User: The target is the phosphocarrier protein FPr from Planctomycetaceae, or possibly one domain of it: MSPIAHMSGTALISRPVKLNLAQGLHIRACSRVVALVGGFDGQMRIRYGNRSADASSMFDLMQLAALPGADLVLEGQGDGAEAVLDALERFFSQTSESAE

The starting binder is a nanobody: QVQLVESGGGPVEAGGSLRLSCAASGRTFGIGLMAWFRQAPGKEREFLSVLKWSDGETSIADSVKGRFTMSRDPAKITVYLQMNGLKPEDTAVYYCAAFRLVPGPGGRPRIVDIDWGQGTQVTVSS

Co-folded model of the target and the binder:
């Protein structure tokens, strides 16, 4: 059955977030983002100024080099995007990537 | 586990150039990314550049774009950081890192291993 989750899964959802992690979007943070997106079949992007990254790509995320306090925009599309966006917002609101 | 050996650091006058090398050995299969970082005294480690091993694509941090260039020699499993127009502010220990990637859920790669070199000192005198 693919009733397509046809309405909720096709909208682009955009969420401004502040990067509160004390060391910014450093290597371990990027790895955690990839893990949080893992398994999601839709699109998930993070914008930082005029740079954009595929949130499933370690290469893309590292080149953002976002500093603590950065204003990011999370963009998600696809079935289940809201749950992934929620997880990412929660992660970025922490001061340490090891905090739950 | 991958062993990484950085070399090519040393003293250099402001405005000068250095070429750093990082040779990988050991269990090098599965390396998906290699990267350069630096750490100045009293500061946090700063990302400089990353190279995607599959196709050699690179990205350079804005702070050094135009002055630093990353490249590789796939036959030697070695990456390079060409540093031009060096400034006293570039004084730091420079580190190489290798990221081993495996397929993850949905076919998306995930990191299973990160190895760091011991670093090479670059000192830029004014």
């Amino acid at each position: 059955m693919s009733p397509i989750a046809h309405m909720s899964g096709t909208a682009l959802i955009s969420r401004p977030v502040k990067l509160n992690l004390a060391q910014g979007l450093h290597i371990r943070a990027c790895s955690r983002v990839v893990a949080l997106v893992g398994g999601f079949d839709g699109q998930m992007r993070i914008r930082y100024g005029n740079r954009s990254a595929d949130a499933s790509s370690m290469f893309d995320l590292m080149q953002l080099a976002a500093l603590p306090g950065a204003d990011l925009v999370l963009e998600g599309q696809g079935d289940g995007a809201e749950a992934v966006l929620d997880a990412l917002e929660r992660f970025f609101s922490q001061t340490s990537e090891s905090a739950e | 586990q991958v062993q990484l050996v950085e070399s090519g650091g040393g003293p250099v006058e402001a405005g000068g150039s250095l070429r750093l090398s990082c040779a990988a050995s050991g269990r090098t299969f599965g390396i998906g990314l290699m990267a350069w970082f630096r750490q100045a005294p009293g500061k946090e480690r700063e990302f400089l550049s990353v190279l995607k091993w599959s196709d050699g694509e690179t990205s350079i941090a804005d702070s050094v774009k135009g002055r630093f260039t990353m490249s590789r020699d796939p036959a030697k499993i070695t990456v390079y950081l060409q540093m031009n127009g060096l400034k006293p502010e570039d004084t730091a220990v420079y580190y190489c890192a290798a990221f081993r990637l495996v397929p993850g859920p949905g076919g998306r790669p995930r990191i299973v291993d990160i190895d760091w070199g011991q670093g090479t000192q670059v000192t830029v005198s004014s």

How does it sit on the target?

Expert: Mostly on a hydrophobic helical patch formed by target I27, M58, F59 and M62. Numbered sequentially along the chain, the binder residues covering it are L33 in CDR1, V50, K52, E57 and S59 in CDR2, F99 and I111 in CDR3, and framework F37, F47 and W116. At the edges, binder D62 forms a salt bridge with target R51, and binder R108 reaches a target loop. All structures here are computed rather than measured, and changes in binding reflect how a structure prediction model scores each variant's interface.

User: This design is the first template, the running best against which a trial is compared. Binder E57 lies against target F59, while R108 hydrogen-bonds to the backbone of target F40 and G42 and touches S56. What do E57F and R108L do together?

Expert: The variant is inferior by the score, with no reliable pose. Leucine cannot make arginine's side-chain hydrogen bonds, which may matter, but either mutation could be responsible.

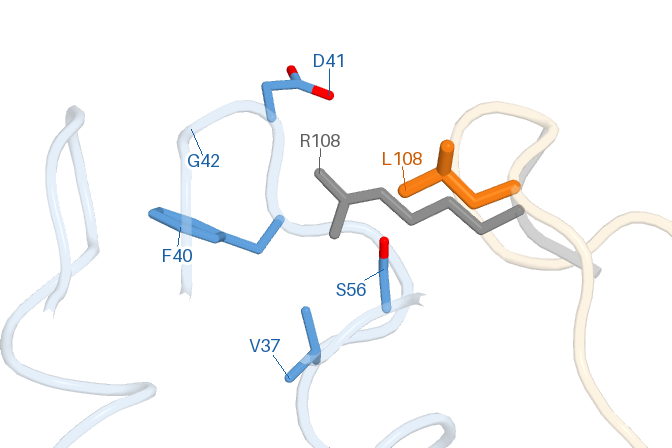
R108L laid onto the template's pose, with the old side chain gray, the new one orange, and target V37, F40, D41, G42 and S56 blue. Each close-up shows one of several predicted models, with close polar atoms joined by dashes; the discussion ignores those that don't recur across predictions.

User: Binder I111 rests on target M58. What about I111V?

Expert: It is superior by the score and becomes the template. Valine keeps the M58 contact with one carbon fewer, so perhaps it fits more easily, though the contacts alone don't explain the gain.

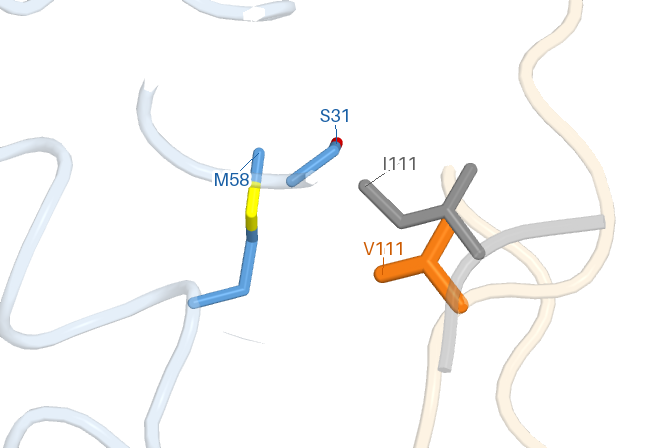
I111V with target S31 and M58.

User: In CDR2, binder T58 only grazes target F59. How does T58P fare?

Expert: By the score it is far inferior, and the model cannot place it confidently. Proline removes a backbone NH and restricts the chain, probably distorting the stretch that presents binder E57 and S59 to the target.

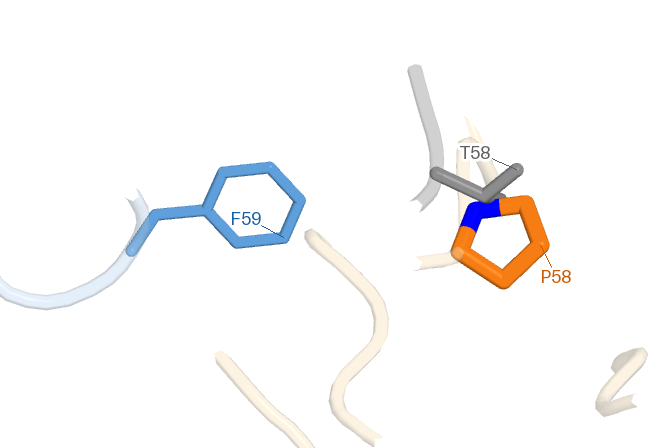
T58P with target F59.

User: And T58S at that position, paired with V112I in CDR3, where valine has no consistent target contact?

Expert: The pair scores about level, so the template stays. S58 still brushes target F59, and I112 makes no lasting contact. Serine keeps the hydroxyl and an ordinary backbone, consistent with proline's problem being conformational.

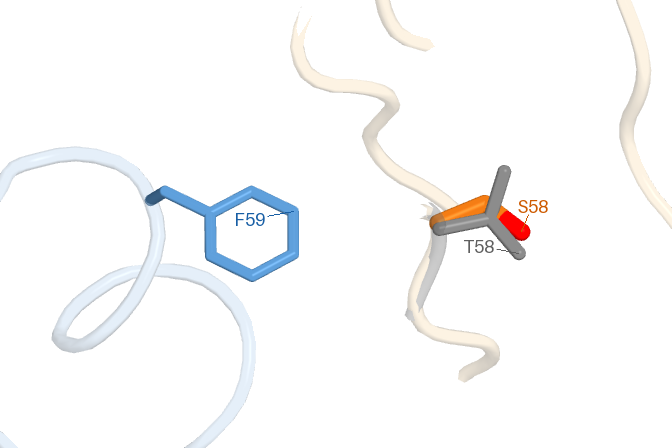
T58S with target F59.

User: Binder I114, in CDR3, lightly touches target I27. What happens with I114N?

Expert: That variant is inferior by the score and has no dependable pose. A polar amide is a poor partner for isoleucine, but such a marginal contact is a weak explanation.

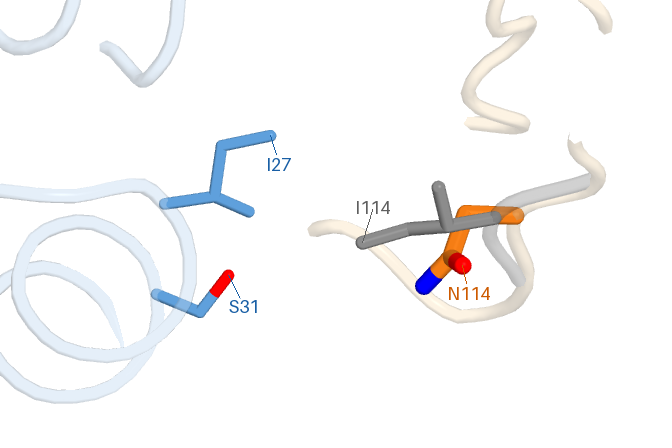
I114N laid onto the template's pose, with target I27 and S31.

User: P103 in the binder's CDR3 has no regular contact with the target. What does P103S do?

Expert: The score rates it inferior. Serine makes no regular contact either, so the effect is presumably indirect: proline may help hold the long loop in shape.

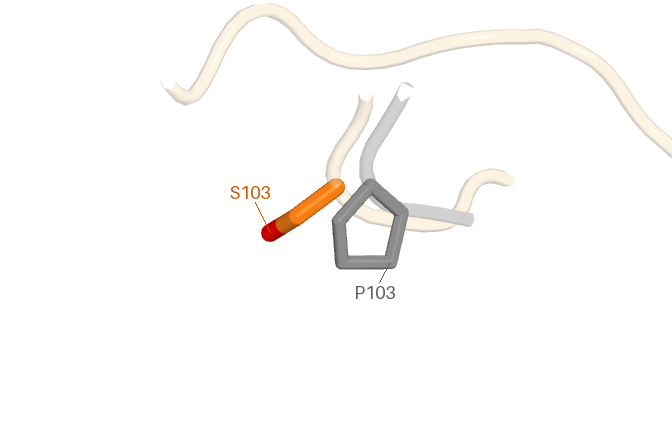
P103S, with no target residue near enough to draw.

User: Binder F99 sits against target I27, M58 and M62. What comes of F99L?

Expert: A new template, far superior by the score. L99 touches I27 and M62 but not M58, while binder F47 gains a contact with target A65 and binder I114 now rests on I27. A smaller, still hydrophobic side chain may let the surrounding surfaces settle closer together.

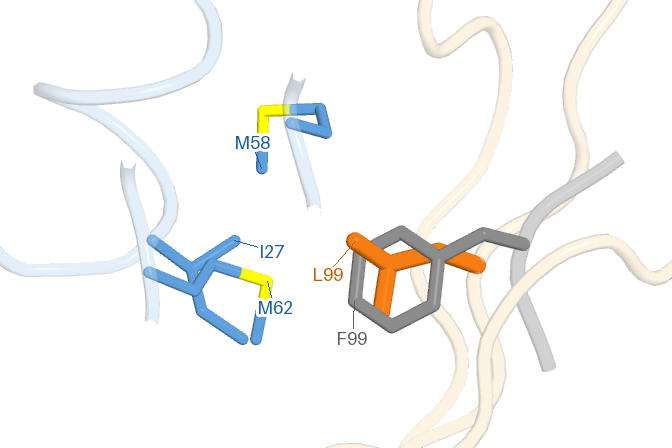
F99L with target I27, M58 and M62.

User: Take K52R and L99K together. Binder K52 lies against target F59, and L99 against target I27 and M62.

Expert: This combination is far inferior by the score, without a trustworthy pose. Burying lysine's charge in a hydrophobic patch is the likelier cause, although K52R is not tested separately.

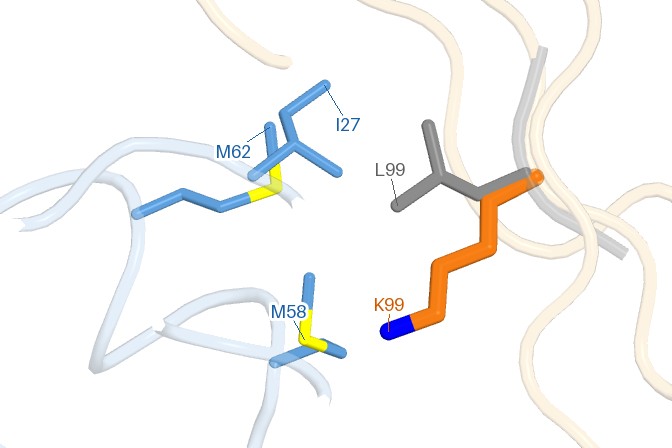
L99K laid onto the template's pose, with target I27, M58 and M62.

User: What about G30D in CDR1, where the glycine makes no stable target contact?

Expert: The score is essentially unchanged, and the mutation is not kept. D30 also stays off the target, which probably explains why the charge is tolerated. Binder L99 loses its contact with target M62 at no evident cost.

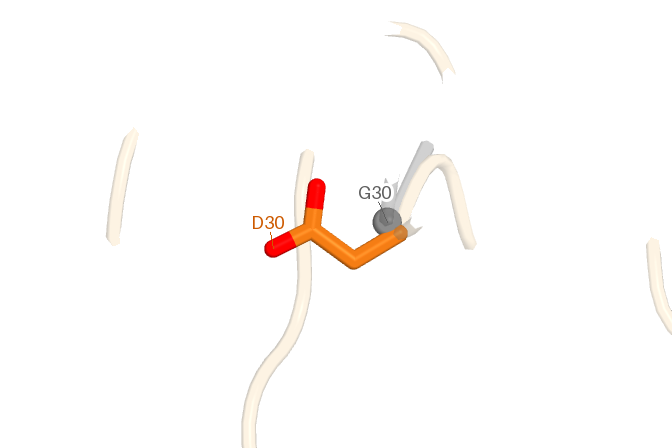
G30D, with no target residue near enough to draw.

User: Back to binder L99, which meets target I27 and M62 in the template. How does L99S compare?

Expert: It is far inferior by the score, and no convincing pose emerges. Serine is small and polar, and likely leaves the hydrophobic patch poorly covered. So smaller is not simply better here.

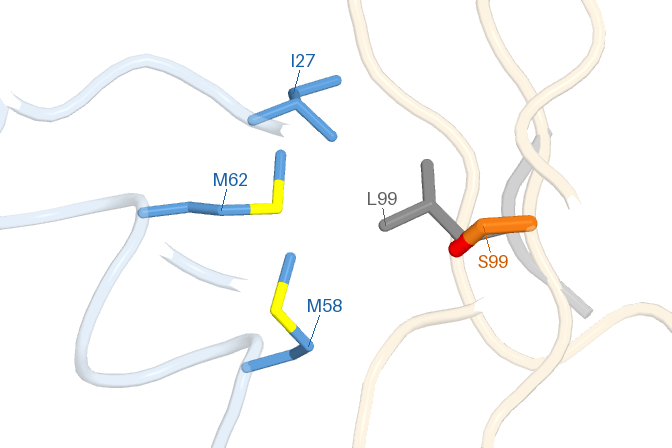
L99S laid onto the template's pose, with target I27, M58 and M62.

User: Binder V50 contacts target F59 and M62. What does V50L give?

Expert: A variant inferior by the score. Leucine keeps both contacts, but binder F37 and F47 lose target M62, and binder S59 loses target Q63. The longer side chain seems to hold its neighbours away from the helix.

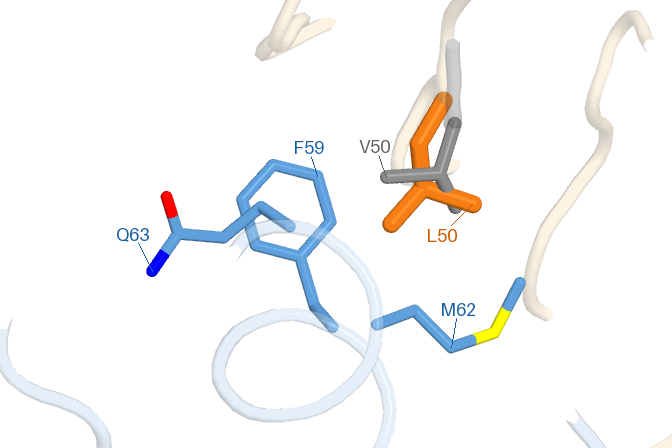
V50L with target F59, M62 and Q63.

User: Binder L33 nestles against target M58 and F59, whereas R110 in CDR3 has no persistent contact. What about L33A with R110K?

Expert: Together they are far inferior by the score, leaving the pose uncertain. Alanine probably opens a gap over the two hydrophobic target residues, though R110K could contribute through the loop's shape.

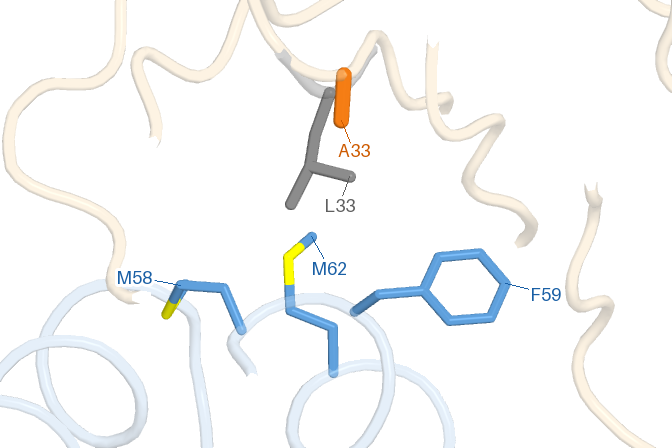
L33A laid onto the template's pose, with target M58, F59 and M62.

User: Suppose S59T is combined with L99F. Binder S59 touches target Q63, and L99 touches target I27 and M62.

Expert: The score marks this as far inferior, and the placement is unreliable. Restoring phenylalanine undoes an earlier large gain, which could account for the drop. Threonine's own effect cannot be separated out.

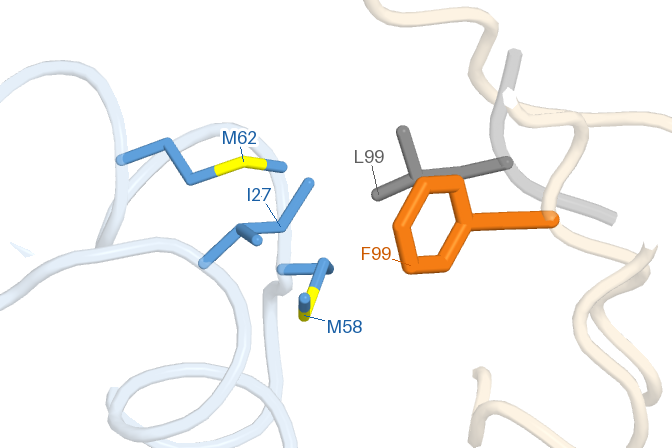
L99F with target I27, M58 and M62.

User: In the present template, binder I114 rests on target I27. How does I114D do?

Expert: It is roughly tied by the score and is not carried forward. Aspartate has no steady contact, so the I27 contact looks dispensable here. Asparagine's earlier setback came on a template with F99, which might matter, but the contacts don't resolve the difference.

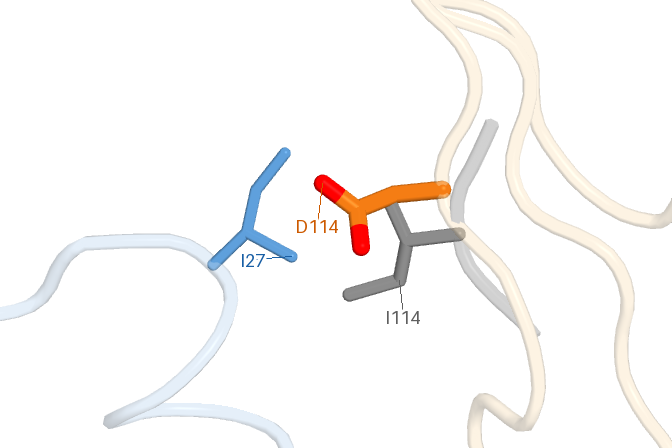
I114D with target I27.

User: And L33Y, replacing the binder leucine that lies on target M58 and F59?

Expert: Far inferior by the score, with no credible pose. Tyrosine's ring and hydroxyl may not fit there. Taken with the alanine variant, this suggests a site suited to a medium-sized aliphatic side chain.

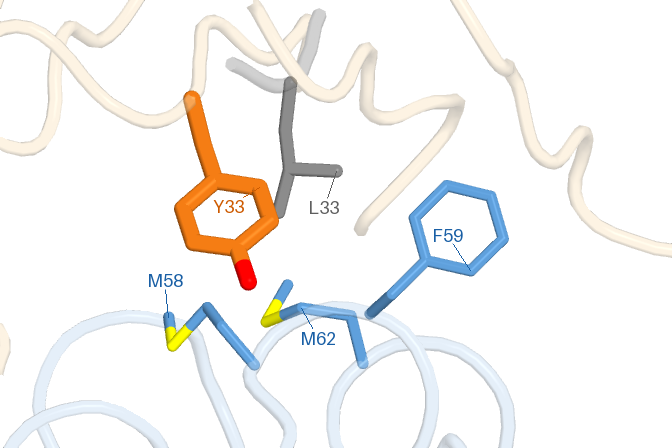
L33Y with target M58, F59 and M62.

User: Consider S59G with G106Y. Binder S59 contacts target Q63, and G106 in CDR3 has no settled contact.

Expert: The pair is superior by the score and becomes the template. Y106 lies against target G39, F40 and D41, while G59 only skims target F59 and Q63. Binder V50 gains Q63, binder F47 loses target A65, and binder L99 loses target M62. The tyrosine plausibly adds contact area on the loop, and glycine may let the helix approach V50, but neither can be credited alone.

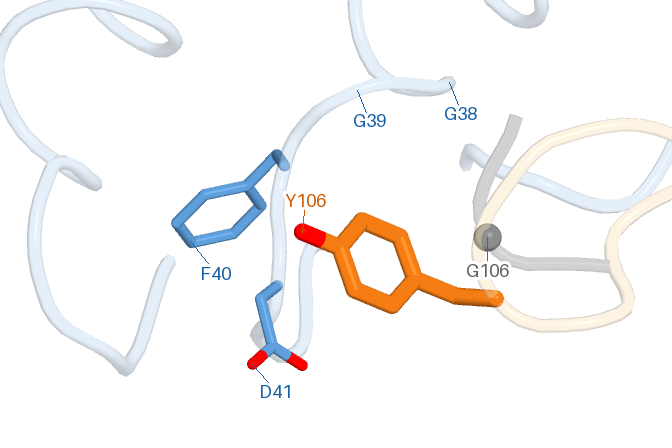
G106Y with target G38, G39, F40 and D41.

User: Which design is best overall?

Expert: The one carrying S59G, F99L, G106Y and I111V: QVQLVESGGGPVEAGGSLRLSCAASGRTFGIGLMAWFRQAPGKEREFLSVLKWSDGETGIADSVKGRFTMSRDPAKITVYLQMNGLKPEDTAVYYCAALRLVPGPYGRPRVVDIDWGQGTQVTVSS

It is far superior to the start by the score, and its predicted interface is confident.

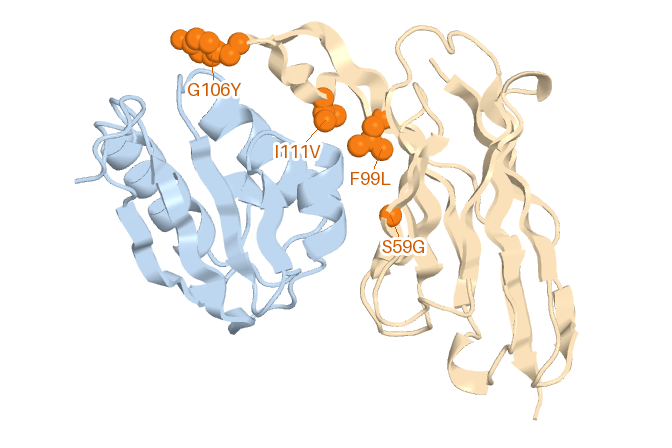
The whole final complex, with the target pale blue, the binder pale orange, and side chains that differ from the start as orange spheres.

User: What does this target want from a binder?

Expert: The predictions favor closely fitted hydrophobic cover for target I27, M58, F59 and M62. That means leucine at binder positions 33 and 99, and valine over larger side chains at 50 and 111. Framework F37, F47 and W116 complete the cover, with K52 and E57 flanking target F59.

At the rim, the favored design has R108 hydrogen-bonding to the target's F40 and G42 backbone, Y106 on the same loop, G59 near target Q63, and D62 paired with target R51, though none is tested alone. Binder positions 30 and 114 tolerate aspartate once L99 is in place.

The predictions argue against polar, charged or aromatic residues at binder 99, tyrosine and probably alanine at 33, and extra bulk at 50. They also disfavor adding proline at 58 or removing it at 103, where backbone shape seems to matter despite little or no contact with the target.